User: What chemical problem does this site on a bacterial DUF192 domain-containing protein pose?

Reply: It mixes exposed aromatic and aliphatic side chains with basic and polar ones, so a binder must cover greasy surface without stranding charges. All outcomes here are predicted from modelled complexes, not measured.

User: The target is: MAKPTLCAWRGEQKVLENVILANHFFSRLKGLLGRKSIAPDQGLLIRPCHSVHTMGMKFSIGVVFLDKDGKILHLILDMAPGRFSPVIKGARQVLELQPERLQSLNLNIGEYLRFAL

The starting binder, a 74-residue minibinder, is: DELAGFSPEDIRTMAEILEIMLRMAEEAEKRFGNPNFPYAMPYAVPAPSEPLESIADYKEFLRRRIEKLRRSLQ

Predicted complex (target, then binder):
């Protein structure tokens, strides 16, 4: 039924081309567990979500906390394995991506991301 | 089934993560003695139609999910 991949947009600019949506409890909990790496154009959008973990992971991730409308509330540019993030007030979804990619995007708190096929 | 496509190794790891979350909720409850959900719940909220109202409800939700994961490994 649902196709798993979305694009992420910053206004009219496509910033990620392969975003997987995790929207069931266990898929949200699993996250990127079991992967060896994540490609520069890939992302994982976790919805609903207000904190994330890197337990059992083998690589660092960049993390973008978003409200229900896609407004950026908080960024963690490089989250090492074996951690839990804080709970971000107002967050309703979280985007995980390659740390280097997140840094290169120069996203700012208060900007909006949109996710679409 | 919610667990379709998850390996036994992934299921085991997910159960361990939930057990950590349960211990965090128990510690928050002991330290603050209140139902401060955002502070005590470091991961995904339940389904939107079933909001949790207390730390006790959150702990029970976690216990039920841990039990489900453990049963799937038997």
């Amino acid at each position: 039924m649902a196709k798993p991949t979305l694009c992420a947009w910053r206004g009219e600019q496509k910033v990620l081309e392969n975003v997987i949506l995790a929207n069931h409890f266990f898929s949200r909990l699993k996250g990127l567990l079991g992967r060896k790496s994540i490609a520069p154009d890939q992302g994982l959008l976790i919805r609903p979500c207000h904190s994330v973990h890197t337990m059992g992971m083998k690589f660092s991730i960049g993390v973008v906390f978003l409200d229900k409308d896609g407004k950026i509330l908080h960024l963690i540019l490089d989250m090492a394995p074996g951690r839990f993030s804080p709970v971000i007030k107002g967050a309703r979804q979280v985007l995980e991506l390659q740390p280097e990619r997140l840094q290169s995007l120069n996203l700012n708190i208060g900007e909006y991301l949109r996710f679409a096929l | 089934d919610e667990l379709a496509g998850f390996s036994p190794e992934d299921i085991r790891t997910m159960a361990e993560i939930l057990e950590i979350m349960l211990r965090m909720a128990e510690e928050a409850e002991k330290r603050f003695g209140n139902p401060n959900f955002p502070y005590a719940m470091p991961y995904a909220v339940p389904a939107p139609s079933e909001p949790l109202e207390s730390i006790a409800d959150y702990k029970e939700f976690l216990r039920r999910r841990i039990e489900k994961l453990r049963r799937s490994l038997q």

The first mutant has D10F and P42S. Binder Asp10, in helix 1, forms a salt bridge with target Lys30, while loop Pro42 grazes target Ser51 and Val87. Tighter or looser than the parent sequence, meaning the best so far?

Reply: Far looser, by prediction, with no reliable pose. The bulky ring or the lost proline rigidity could be responsible.

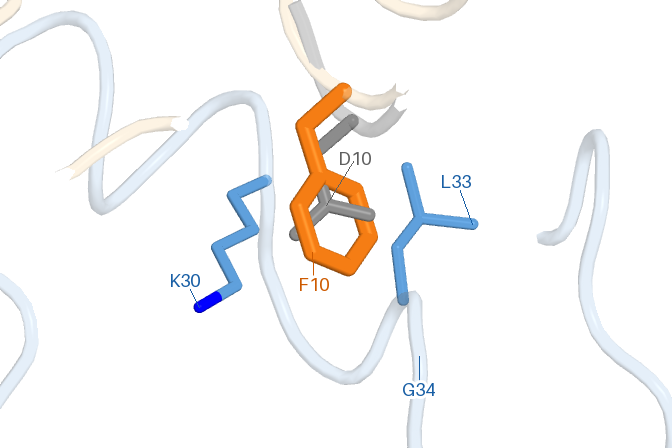
D10F near target Lys30, Leu33 and Gly34, with the old side chain gray, the new one orange and target residues blue. These views use one predicted model apiece and draw its polar contacts as dashes; a bond that most other predictions lack is treated as absent in the text.

User: Binder Leu69, in helix 2, rests on target Phe26. Would L69I outcompete the parent sequence?

Reply: No, it is predicted to lose. Ile69 still meets target Phe26, so contacts explain little; branching near the backbone may suit the helix less.

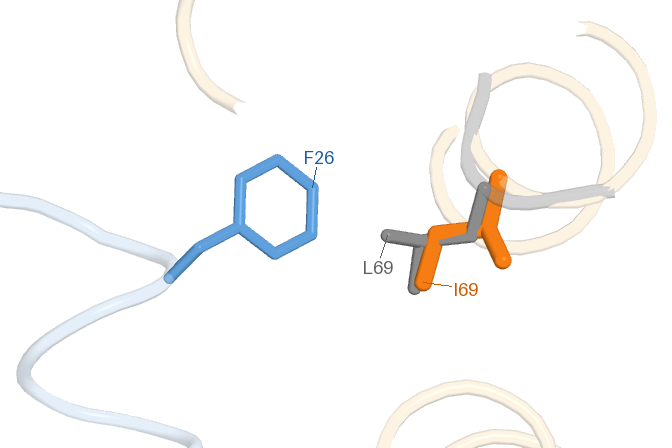
L69I beside target Phe26.

User: Binder Arg65, also in helix 2, lies against target Phe25 and Phe26. Is R65K a worse binder?

Reply: No, predicted binding is about the same, so the parent sequence stays. Lysine keeps both contacts, suggesting either long stem can cover the rings.

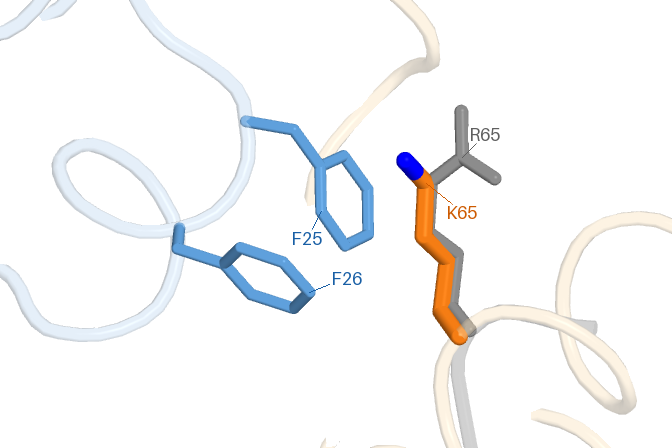
R65K beside target Phe25 and Phe26.

User: Now R65K comes with A47E, where the binder's loop alanine has no steady contact. Does this mutant bind less well?

Reply: No, it is predicted to bind better, and both changes carry forward. Glu47 hydrogen-bonds to target Arg28 through the backbone and lies against target His50. Since R65K alone is neutral, the glutamate probably supplies the gain, suiting these basic surroundings.

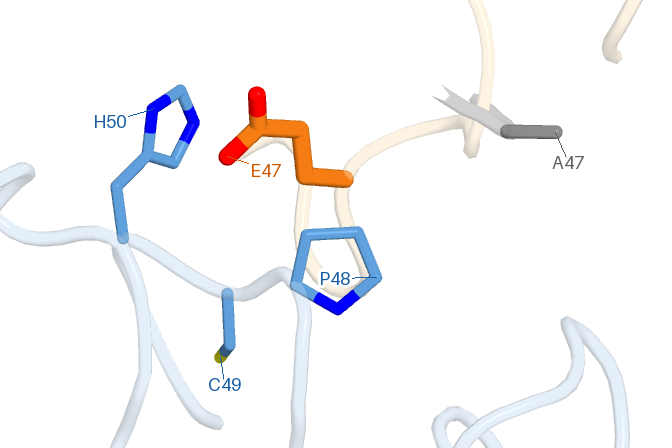
A47E near target Pro48, Cys49 and His50, with the old binder laid onto the new pose.

User: Binder loop Phe6 touches target Phe26 and Lys30, and helix 2's Phe61 touches target Phe25. Do F6I and F61V favour complex formation?

Reply: They are predicted to leave it about unchanged, and neither is kept. Ile6 retains only target Lys30 and Val61 has no steady partner, so those ring contacts seem dispensable.

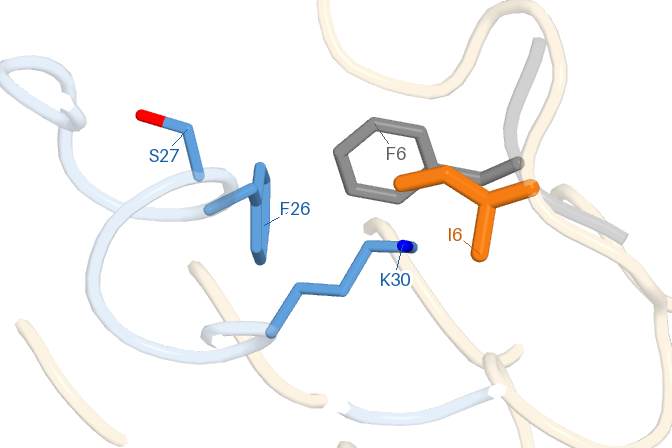
F6I near target Phe26, Ser27 and Lys30.

User: Binder loop Met41 brushes target His50 and Val87. Is M41R tighter or looser?

Reply: Looser, in the prediction. Arg41 only brushes target His50. The contacts hardly explain this, though positive charge may be unwelcome here.

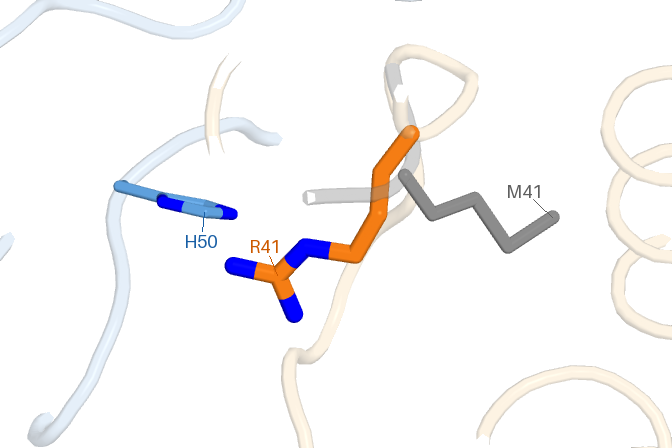
M41R near target His50.

User: Binder loop Val45 sits on target Ser51 and Val52. Would V45F outcompete the parent sequence?

Reply: Yes, it is predicted to, and becomes the new parent sequence. Phe45 keeps both partners and adds target Leu29 and His53, while binder Glu47 gains a hydrogen bond to target His50. The ring probably fills space that valine leaves open.

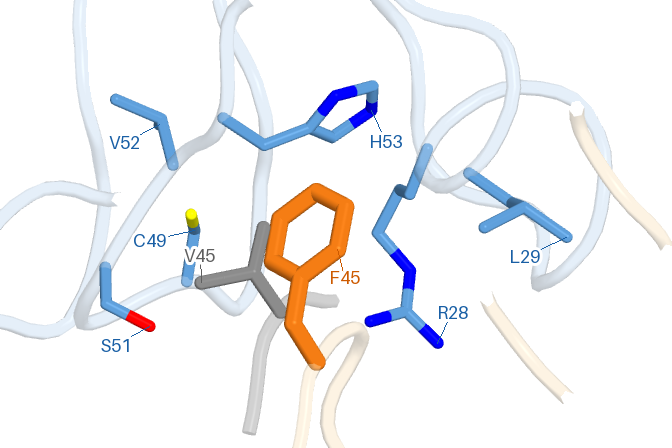
V45F among target Arg28, Leu29, Cys49, Ser51, Val52 and His53.

User: M41R returns with S72A in helix 2; neither old residue now has a steady contact. Is this a worse binder?

Reply: Yes, far worse by prediction. Arg41 skims target His50 and Ala72 makes no lasting contact. M41R already hurts alone, but the contacts don't explain so large a drop.

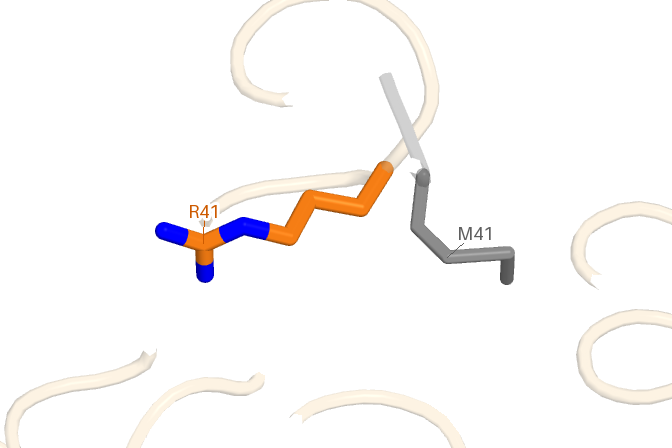
M41R, with no target residue close enough to draw.

User: Binder loop Pro46 nestles against target Phe25, Arg28 and Leu29. Does P46Q bind less well?

Reply: Yes, less well in the model. Gln46 merely grazes target Pro48, binder Phe45 loses target Val52 and His53, and binder Glu47 loses its bond to target Arg28. Proline probably holds its neighbours in position.

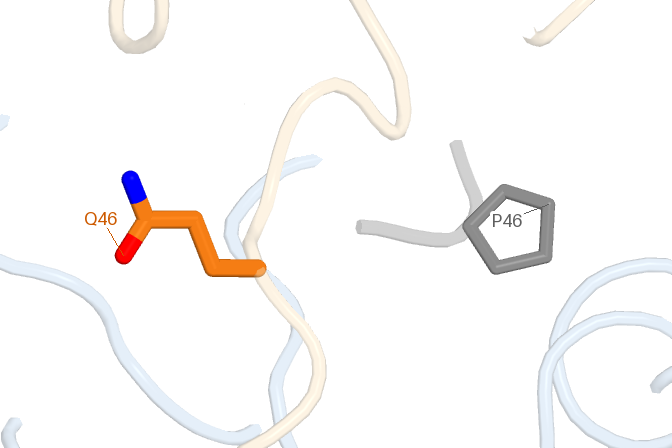
P46Q, with the old binder laid onto the new pose and no target residue close enough to draw.

User: Binder Phe45 spans target Leu29, Ser51, Val52 and His53, and Lys65 covers target Phe25 and Phe26. Do F45I and K65R favour complex formation?

Reply: They are predicted to disfavour it strongly. Arg65 keeps both partners, but Ile45 touches only target Phe25. With arginine and lysine interchangeable earlier, the lost ring is the likelier cause.

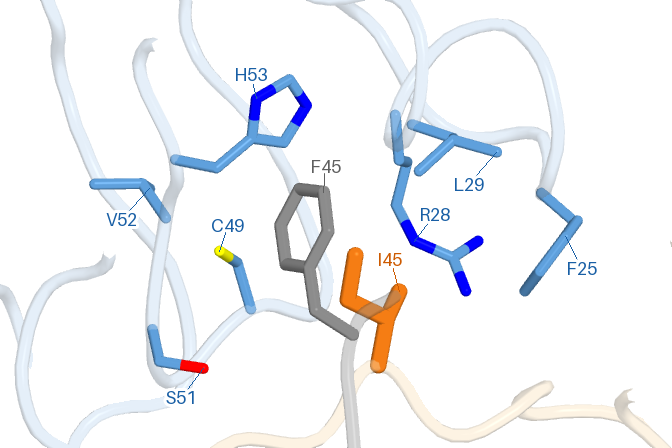
F45I amid target Phe25, Arg28, Leu29, Cys49, Ser51, Val52 and His53.

User: Next are Y43R and K65A. Binder loop Tyr43 skims target Ser85, Pro86 and Val87, and Lys65 covers the same two rings. Tighter or looser?

Reply: Much looser, as modelled. Arg43 meets target His50, and Ala65 loses target Phe26. Either the loop's added positive charge or the shortened side chain could be costly.

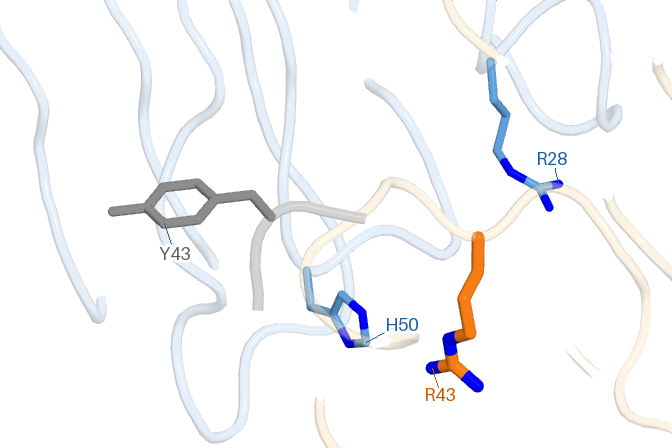
Y43R near target Arg28 and His50, with the old binder laid onto the new pose.

User: Binder loop Ala44 lightly touches target His50 and Ser51. Would A44P outcompete the parent sequence?

Reply: No, it is expected to lose badly. Pro44 lands on target Phe25, and binder Pro46 loses target Arg28. Restricting the backbone here probably distorts the loop.

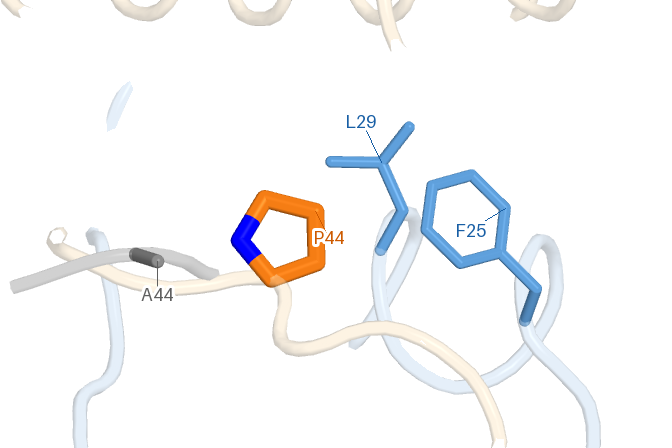
A44P near target Phe25 and Leu29, with the old binder laid onto the new pose.

User: Binder Glu47 hydrogen-bonds to target Arg28 and His50, and Phe61 touches target Phe25. Is the binder worse after E47D and F61N?

Reply: Yes, predicted binding is worse. Asp47 only grazes target Phe25 and Arg28, and Asn61 has no steady partner. Aspartate may be too short, though a polar residue at 61 could also hurt.

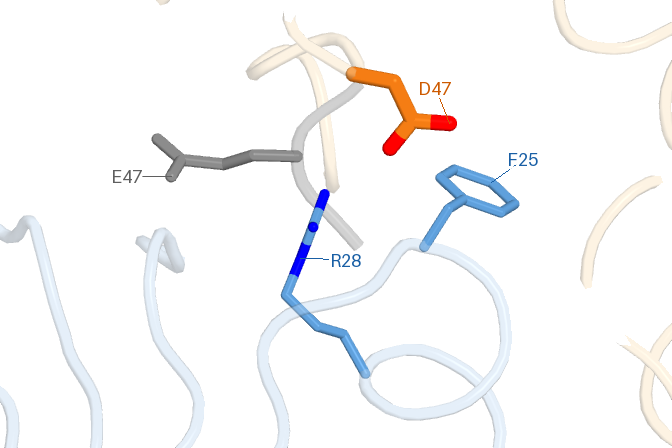
E47D near target Phe25 and Arg28, with the old binder laid onto the new pose.

User: Binder Phe6 and helix 1's Met14 both touch target Phe26 and Lys30, and Met14 also reaches target Leu29. Does a mutant with F6R and M14H bind less well?

Reply: Yes, far less well by prediction, and no dependable pose emerges. Both changes bring polar groups to a greasy patch, a plausible cause, but their shares can't be separated.

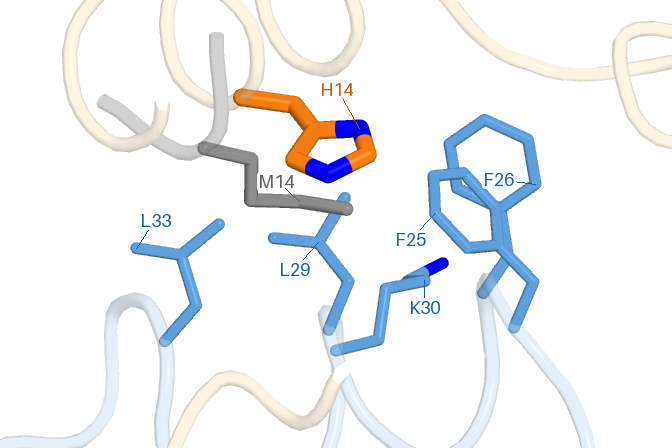
M14H near target Phe25, Phe26, Leu29, Lys30 and Leu33.

User: Binder Met21, in helix 1, touches target Phe84, and loop Ser49 hydrogen-bonds to target Arg28. Do M21V and S49Y favour complex formation?

Reply: They disfavour it in the prediction. Val21 loses its contact, while Tyr49 trades target Arg28 for target Pro48 and a hydrogen bond to the backbone of target Asn23. Valine's short reach or tyrosine's bulk may be responsible.

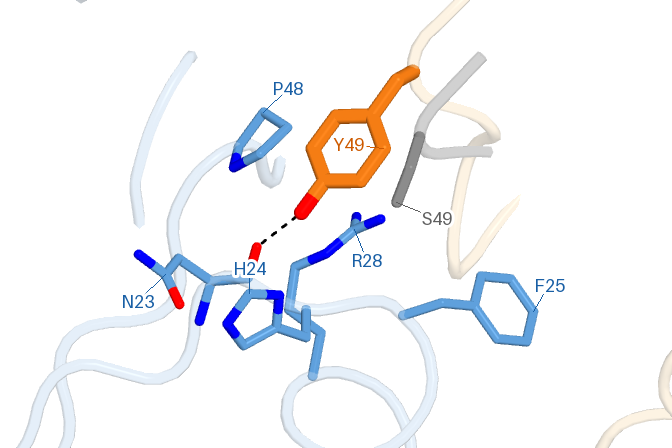
S49Y near target Asn23, His24, Phe25, Arg28 and Pro48.

User: Binder Asp10 now rests on target Leu33, and Ser49 still bonds to target Arg28. Is a mutant with D10V and S49D tighter or looser?

Reply: Tighter, by prediction, so both changes are kept. Val10 lies against target Lys30 and Leu33, and Asp49 against target Phe25. Valine may suit that nonpolar surface and aspartate the basic neighbourhood, but neither is tested alone.

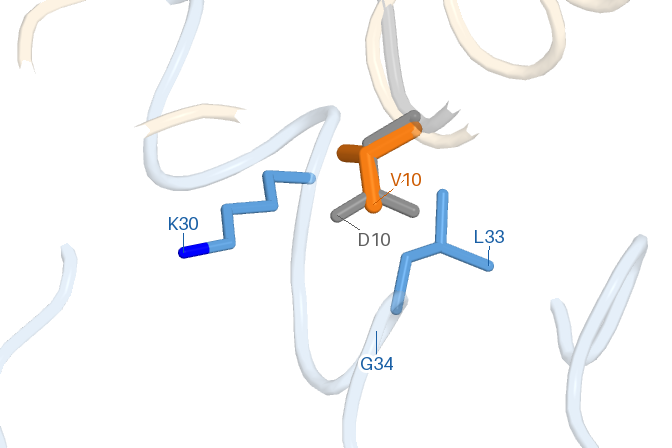
D10V near target Lys30, Leu33 and Gly34.

User: Which design is best overall?

Reply: That one, carrying D10V, V45F, A47E, S49D and R65K. It is predicted to bind far better than the start, with a confidently modelled interface.

Its sequence is: DELAGFSPEVIRTMAEILEIMLRMAEEAEKRFGNPNFPYAMPYAFPEPDEPLESIADYKEFLRRKIEKLRRSLQ

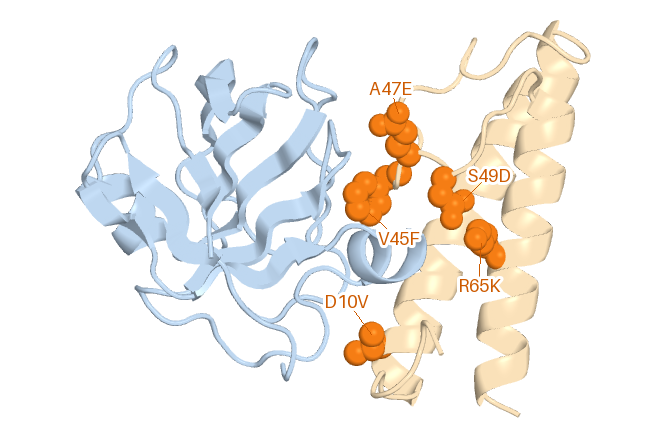
The final complex, with the target pale blue, the binder pale orange and side chains that differ from the start as orange spheres.

User: What does this target want from a binder?

Reply: The predictions favour nonpolar cover for target Phe25, Phe26, Leu29, Leu33 and Phe84. Binder Met14, Ile17, Leu18, Met21 and Leu69 supply much of it, alongside a compact valine at 10 and a long lysine or arginine at 65.

In the binder's loop, they favour an aromatic ring at 45, proline at 46 and glutamate at 47, which in the final model bonds to target Arg28 and forms a salt bridge with target Arg92.

They argue against arginine at 41, proline at 44, glutamine at 46 and isoleucine at 69. Less certainly, because these changes come in pairs, they also discourage polar residues at 6 and 14, arginine at 43, and shorter side chains at 21, 47 and 65.